The surface this nanobody covers is mostly helical, with a small hydrophobic patch among lysines, glutamines and acidic side chains. It belongs to ribose-5-phosphate isomerase from the Parcubacteria group.

Target sequence: MIIYIGADHKGFNLKEQIKKYLDQSGYSVLDMGNASKDESDNYPAFAKAVVHEVQGDTANRRGILMCGSGAGMCITANKFAGIRASIAFSPDHASAIKQEDDVNVLCLAADYLEPEQAKKIIAIWMQTSFDEEQRHKDRIEQIRQMEVELGLWK

Starting nanobody: QVQLVESGGGLVQAGGSLRLSCAASGSIFRIGAMGWYRQAPGKQRELVAVIVNGGDKIYADSVEGRSTISSDNAKNTVYLQLSSLKPEDTAVYYCNAFIRTRRRGRRYYDYWGQGTQVTVSS

Here is the predicted structure of the unmutated complex.
């Protein structure tokens, strides 16, 4: 399992703390930027870098994206075929989005989360399995078919 | 329907150690995480240490390097060992458990113990 992480200036400090936590927990982590805190940076570039890697092997790759509200990262990530990105605001929410929607990219709101809260959200998300219920599989397949119809699987 | 029972608090000397335990009982289908938070006078409650199902451990920076969380899953019990105690560690320590109580429900809820006072004398 490889985890790709990215953040804009608002998420930068959180990203550095999450990177340390994931390394200490034994995960393989690749930081897609920003490498330094730059108040003029643009989150779409970091979202794209992360999800491009996850898109290459959604079974064995995960993404974590951090910005102020989490919304911009989530919106950008979901433009890419095969990516199921969601904001998570609590450990229970993280469990639910993994169990039901097989979220492969987690978006964190750095303005609203303390680092320890974010770590607990990530830990629960990483330890939760997709529940494999047929109705949930059918919804994911419908989303995939929509991506095909829109020409997103190039 | 879920009870958390803490033990091990009290008065300790600076430089000493403490060992807290917390046992969960009642309607438990699955424990997602268990651990410890603390609240010092005039401060907000803060995470001290949490162990997540699967074995991942989260420590606050203020206790990193001098704390160890462990679990006995057969007893639904977690232990916190905190060493090199400082007056700043004086707080009420609360057990927290993130528990799914129903087989059919998907929701986890946070449950809290009553708290145990730890006082570190200078």

Every structure and outcome here is a model's prediction, plausible but untested by experiment. Each variant is built on, and compared with, the best design so far, which I'll call the working design.

We begin with K57I+R106T+Y108N. In CDR2, Lys57 grazes target Tyr21. In CDR3, Arg106 forms salt bridges with target Glu100, Asp131 and Glu133, while Tyr108 rests on target Ser95 and makes a backbone hydrogen bond to target Asp92. The variant is predicted to be affinity-lowering. Asn108 hydrogen-bonds to target Ser95, but Thr106 finds no lasting partner. The lost charge pairs, the lost ring, or both may be responsible.

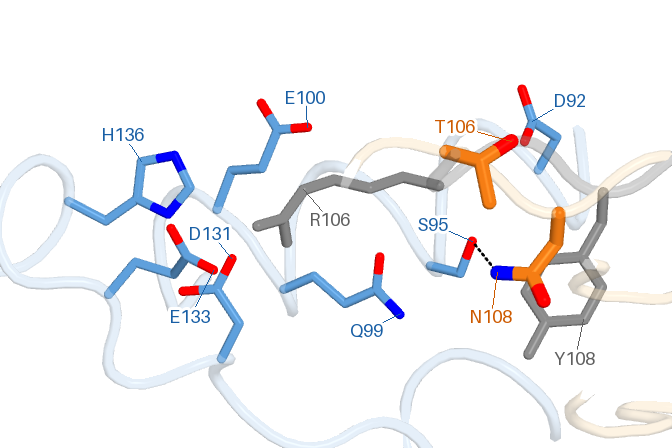
R106T+Y108N near target Asp92, Ser95, Glu100, Asp131 and Glu133, with old side chains gray, new ones orange and target residues blue. Only one of the repeated predictions is pictured each time, with dashes for its possible hydrogen bonds; some don't hold up in repeat predictions, and the text doesn't count them.

G32F+A33I+R106H replaces the same arginine and enlarges two CDR1 residues, Gly32 and Ala33, which brush target Ile124 and Lys120 respectively. Modelled engagement of the target wanes sharply. The nanobody can no longer be placed reliably, so there are no contacts to explain why.

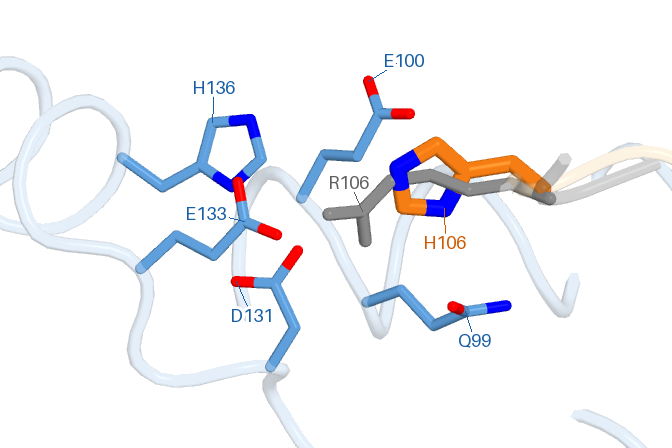
R106H laid onto the earlier pose, near target Glu100, Asp131 and Glu133.

G32Q+D110Y changes the glycine beside target Ile124 along with Asp110, a CDR3 residue salt-bridged to target Lys120. I'd call this a heavy loser for predicted binding. Again the pose is uncertain. Both swaps add bulk, but neither can be singled out.

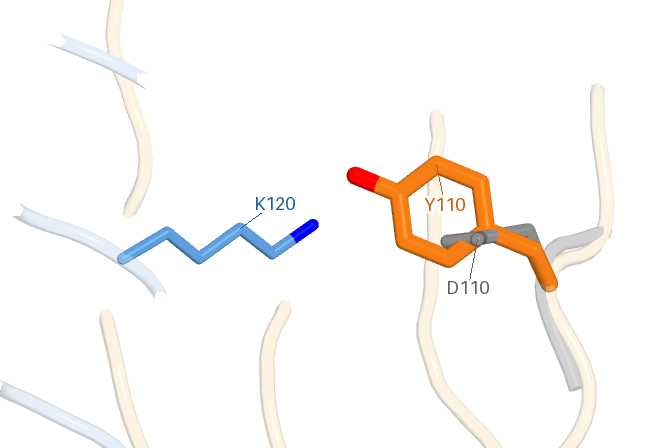
D110Y laid onto the earlier pose, beside target Lys120.

D56I+F98L+R106G alters Asp56, which hydrogen-bonds from CDR2 to target Tyr27, and Phe98, which lies in CDR3 against target Pro91, Asp92 and Ile124. It also removes the salt-bridging Arg106. Relative to the working design, it is expected to bind about the same, and it is not kept. Ile56 leans on target Tyr21, Leu98 keeps the phenylalanine's partners, and the Gly106 backbone bonds to target Gln99. New packing and hydrogen bonds may offset the lost salt bridges.

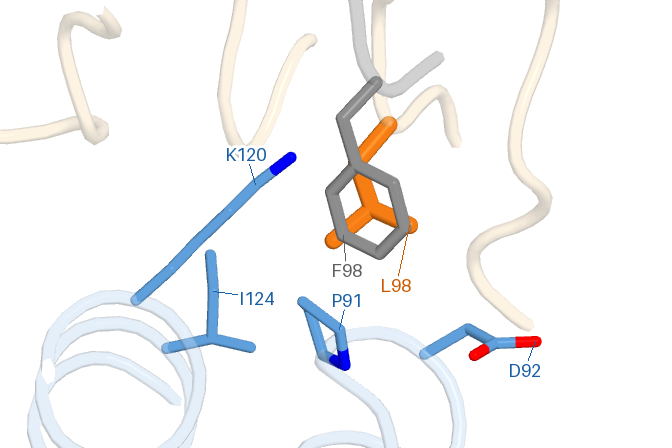
F98L among target Pro91, Asp92, Lys120 and Ile124.

N53S+D56L+F98L revisits Asp56 and Phe98 and shortens Asn53, a CDR2 residue just within reach of target Gln127. The model marks it as affinity-enhancing, and it becomes the working design. Leu56 settles against target Tyr27, Ala123 and Gln127, and the binder's Gly54 backbone bonds to that glutamine. Ser53 has no stable contact, and Leu98 retains only target Pro91. Leucine plausibly suits the partly nonpolar site around position 56 better than a charged aspartate, though its effect isn't isolated.

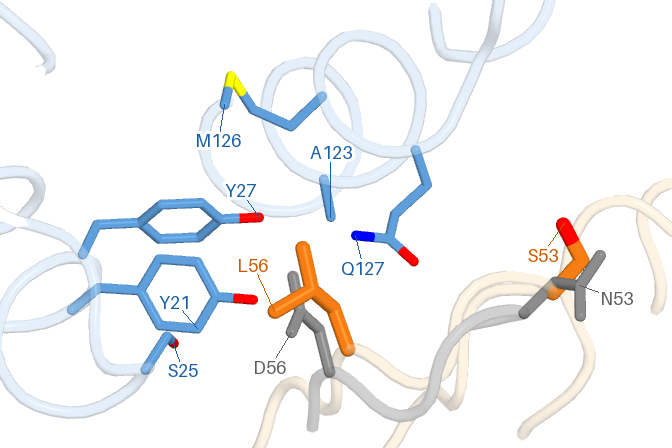
D56L+N53S near target Tyr21, Tyr27, Ala123 and Gln127.

K57T+R104S+R106G removes three positive charges. Lys57 bonds through its backbone to target Tyr21, Arg104 has no regular partner, and Arg106 now only skims target Asp92, Gln99 and Glu100. Predicted engagement persists essentially unchanged, so the working design stays. Thr57 keeps the backbone bond, Gly106 adds one to target Gln99, and the binder's Arg107 moves its salt bridge from target Asp92 to Glu100. The three old side chains seem dispensable here.

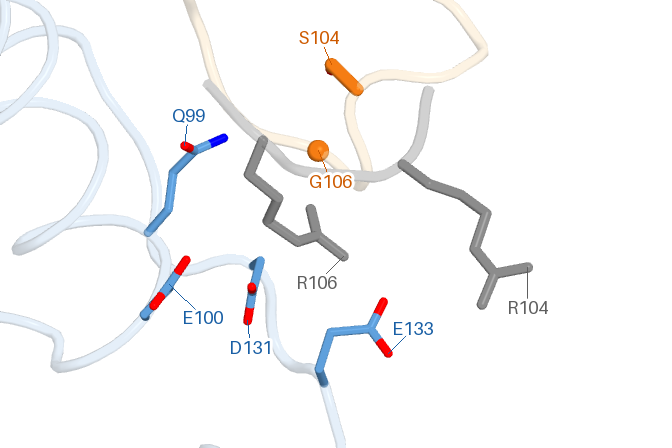
R106G+R104S near target Gln99, Glu100, Asp131 and Glu133.

In V50I+I58L+Y108F, the first two swaps fall in CDR2, where Val50 grazes target Lys120 and Ile58 nestles among target Tyr21, Lys119 and Lys120. Tyr108 lies against target Asp92 and Ser95. On the prediction, I'd call this a loser by a wide margin. Ile50 now presses on target Lys120, but Leu58 loses that contact, and Phe108 stops packing against target Asp92. Side-chain shape at 58 may matter, although such modest shifts don't explain so large a drop.

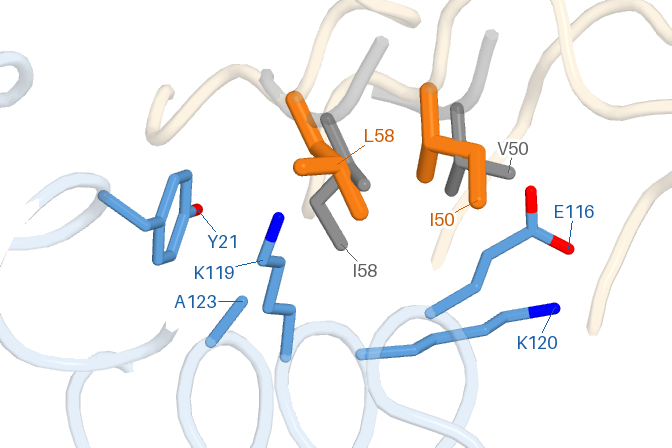
I58L+V50I beside target Tyr21, Lys119 and Lys120.

R106G+Y108W removes the loosely engaged Arg106 and enlarges the ring lying on target Asp92 and Ser95. Compared with the working design, it is predicted to bind far worse. Trp108 keeps the tyrosine's contacts and even adds a hydrogen bond to target Ser95, but CDR2 loses backbone bonds to target Gln127 and Tyr21. Since R106G has been tolerated in other combinations, I suspect the larger ring shifts how the whole nanobody sits.

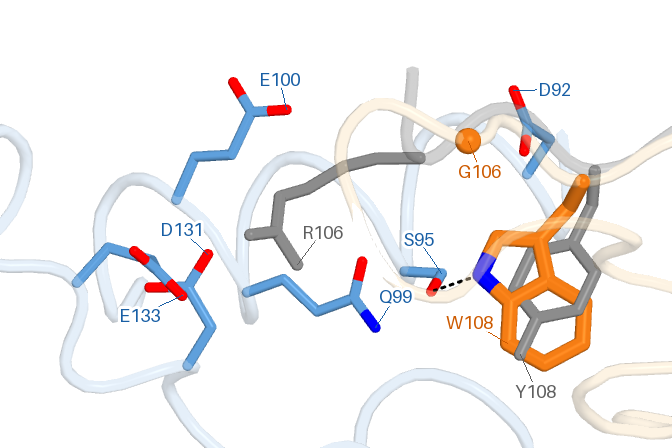
Y108W+R106G near target Asp92, Ser95, Gln99 and Glu100.

G55V+K57T+R106G pairs the same arginine removal with swaps at Gly55 and Lys57, whose backbones bond to target Gln127 and Tyr21 respectively. It is computed to be affinity-enhancing, and all three swaps carry forward. Thr57 keeps its bond, Gly106 bonds to target Gln99, and Val55 only brushes target Gln127. Elsewhere, Ser53 now rests on that glutamine and Leu98 regains target Asp92 and Ile124. K57T+R106G was neutral alongside R104S, which points toward Val55, perhaps acting by restricting the loop's shape.

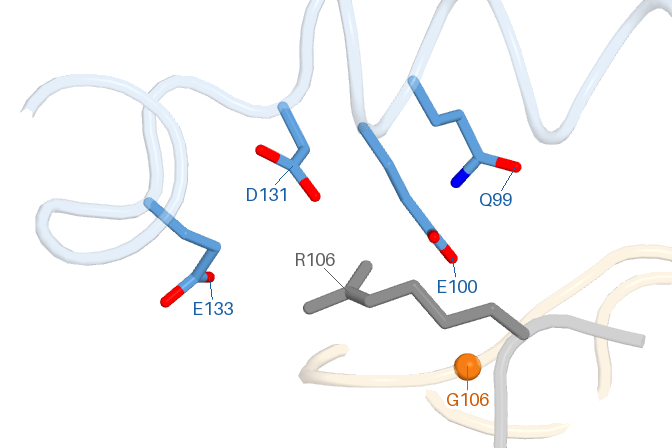
R106G near target Gln99, Glu100, Asp131 and Glu133.

T57I+N96R+Y108F changes Thr57, backbone-bonded to target Tyr21; Asn96, hydrogen-bonded from CDR3 to target Lys120; and Tyr108, now against target Ser95 and Gln99. Computed engagement falls steeply, leaving no trustworthy pose. A long, positive arginine beside the target's lysine is a reasonable suspect, but Y108F was also part of an earlier large loss.

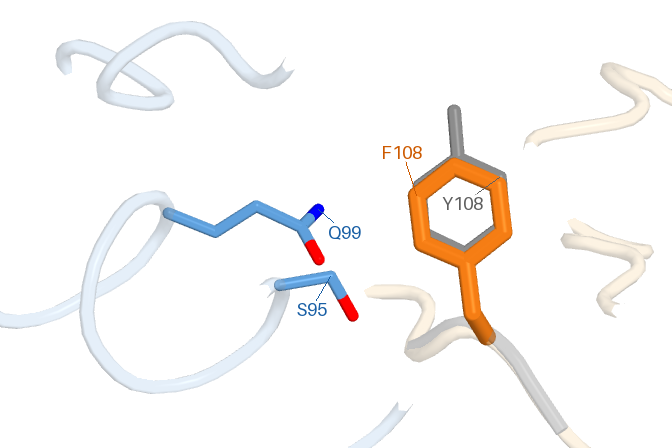
Y108F laid onto the earlier pose, beside target Ser95 and Gln99.

L56A+I58R+Y59F stays within CDR2. Leu56 covers target Tyr27, Ala123 and Gln127, Ile58 sits among target Tyr21, Lys119 and Lys120, and Tyr59 skims target Glu116. I'd call it a big loser for modelled binding. No dependable pose emerges, so I can only infer that alanine gives up hydrophobic contact while arginine brings positive charge too close to the lysines.

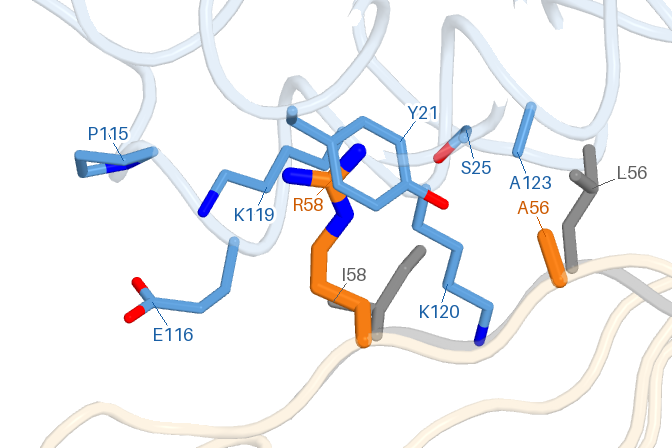
I58R+L56A laid onto the earlier pose, near target Tyr21, Lys119, Lys120 and Ala123.

V50E+S53Y+T57M replaces Val50, now resting on target Lys120, along with Ser53 on target Gln127 and Thr57 at target Tyr21. Relative to the working design, it is expected to bind worse. Glu50 gains a salt bridge to target Lys120, Tyr53 reaches target Ile124, and Met57 keeps the backbone bond. However, the binder's Tyr37 and Asn96 both lose their hydrogen bonds to that lysine. The glutamate may displace those partners without repaying the cost of shedding its water.

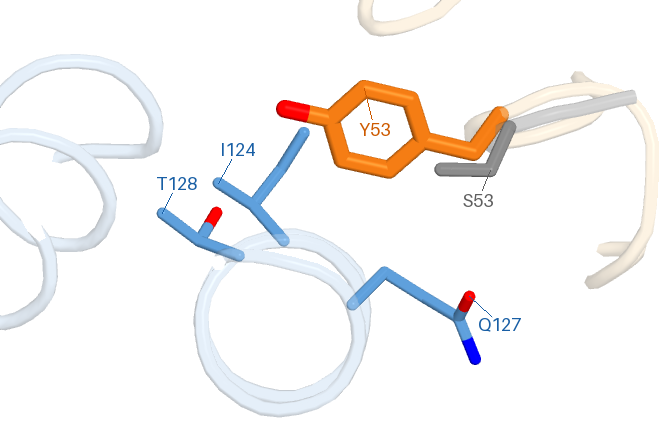
S53Y beside target Ile124, Gln127 and Thr128.

G32L+Y109H changes Gly32, still barely reaching target Ile124, and Tyr109, a CDR3 residue with no consistent target contact. The prediction is affinity-enhancing, and both swaps join the working design. Leu32 lies against target Ile124 and Gln127, Ser53 gains a hydrogen bond to that glutamine, and the Gly105 backbone bonds to target Glu133. His109 stays unengaged, so leucine filling a gap is the likelier cause, though an indirect effect of the histidine remains possible. The earlier phenylalanine and glutamine at 32 differed in shape or polarity and came with other swaps.

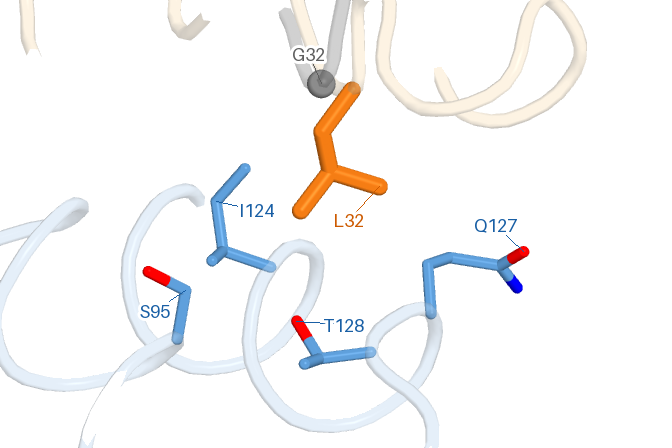
G32L near target Ser95, Ile124, Gln127 and Thr128.

Y59F+R100L+G106N involves Tyr59 and Arg100, which lightly touch target Glu116 and Gln99 respectively, and Gly106, backbone-bonded to that same glutamine. I'd call it neutral for predicted binding, and it is left behind. The new residues repeat the old contacts, probably because these side chains contribute little and a backbone bond can survive a swap.

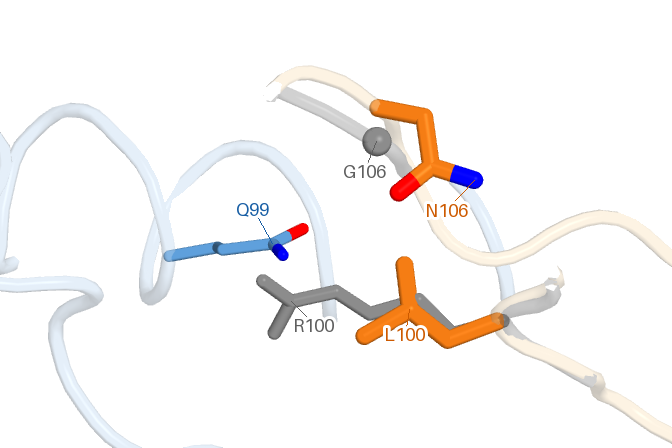
G106N+R100L beside target Gln99.

I58T+Y108R replaces the isoleucine among target Tyr21, Lys119 and Lys120 and the tyrosine on target Ser95. Against the working design, it is predicted to bind far worse. Thr58 hydrogen-bonds to target Tyr21, and Arg108 forms salt bridges with target Asp92 and Glu100. Yet position 58 lets go of target Lys120, Leu32 loses its packing, and Ser53 loses its bond to target Gln127. The added polar contacts apparently cannot make up for a looser fit.

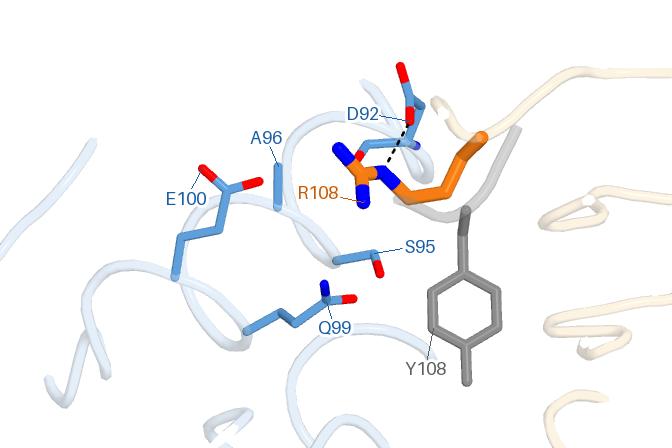
Y108R near target Asp92, Ser95, Ala96 and Glu100.

The best design overall carries G32L+N53S+G55V+D56L+K57T+F98L+R106G+Y109H. Its interface is modelled with confidence, and it is predicted to bind far better than the starting nanobody.

Final sequence: QVQLVESGGGLVQAGGSLRLSCAASGSIFRILAMGWYRQAPGKQRELVAVIVSGVLTIYADSVEGRSTISSDNAKNTVYLQLSSLKPEDTAVYYCNALIRTRRRGGRYHDYWGQGTQVTVSS

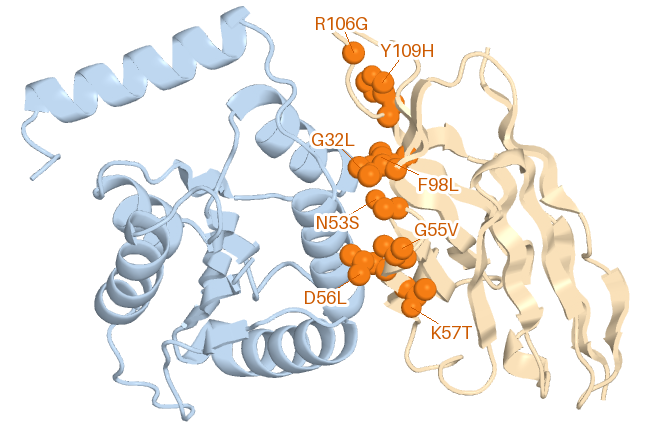
The whole final complex, with the target pale blue, the binder pale orange and side chains that differ from the start as orange spheres.

What does this target want from a binder? The predictions favor aliphatic side chains over its patch of Tyr21, Tyr27, Ala123, Ile124 and Gln127. The binder supplies leucines at 32, 56 and 98, valine at 52 and isoleucine at 58. Around target Lys120, they favor packing from Val50 and uncharged hydrogen-bond partners, namely framework Tyr37 and CDR3 Asn96. Against target Ser95, they favor tyrosine at 108.

At the acidic edge, the binder's Arg107 pairs with target Glu100, while positions 105 and 106 bond through the backbone, so 106 needs no charge. Position 57 likewise holds target Tyr21 through its backbone.

The predictions discourage replacing the binder's Ile58 or Tyr108, even with close relatives, and putting charges at 50, 58 or 96. Every such variant fares worse, although each includes other swaps. On this surface, a new salt bridge looks like a poor trade if it disturbs the packing and hydrogen bonds already in place.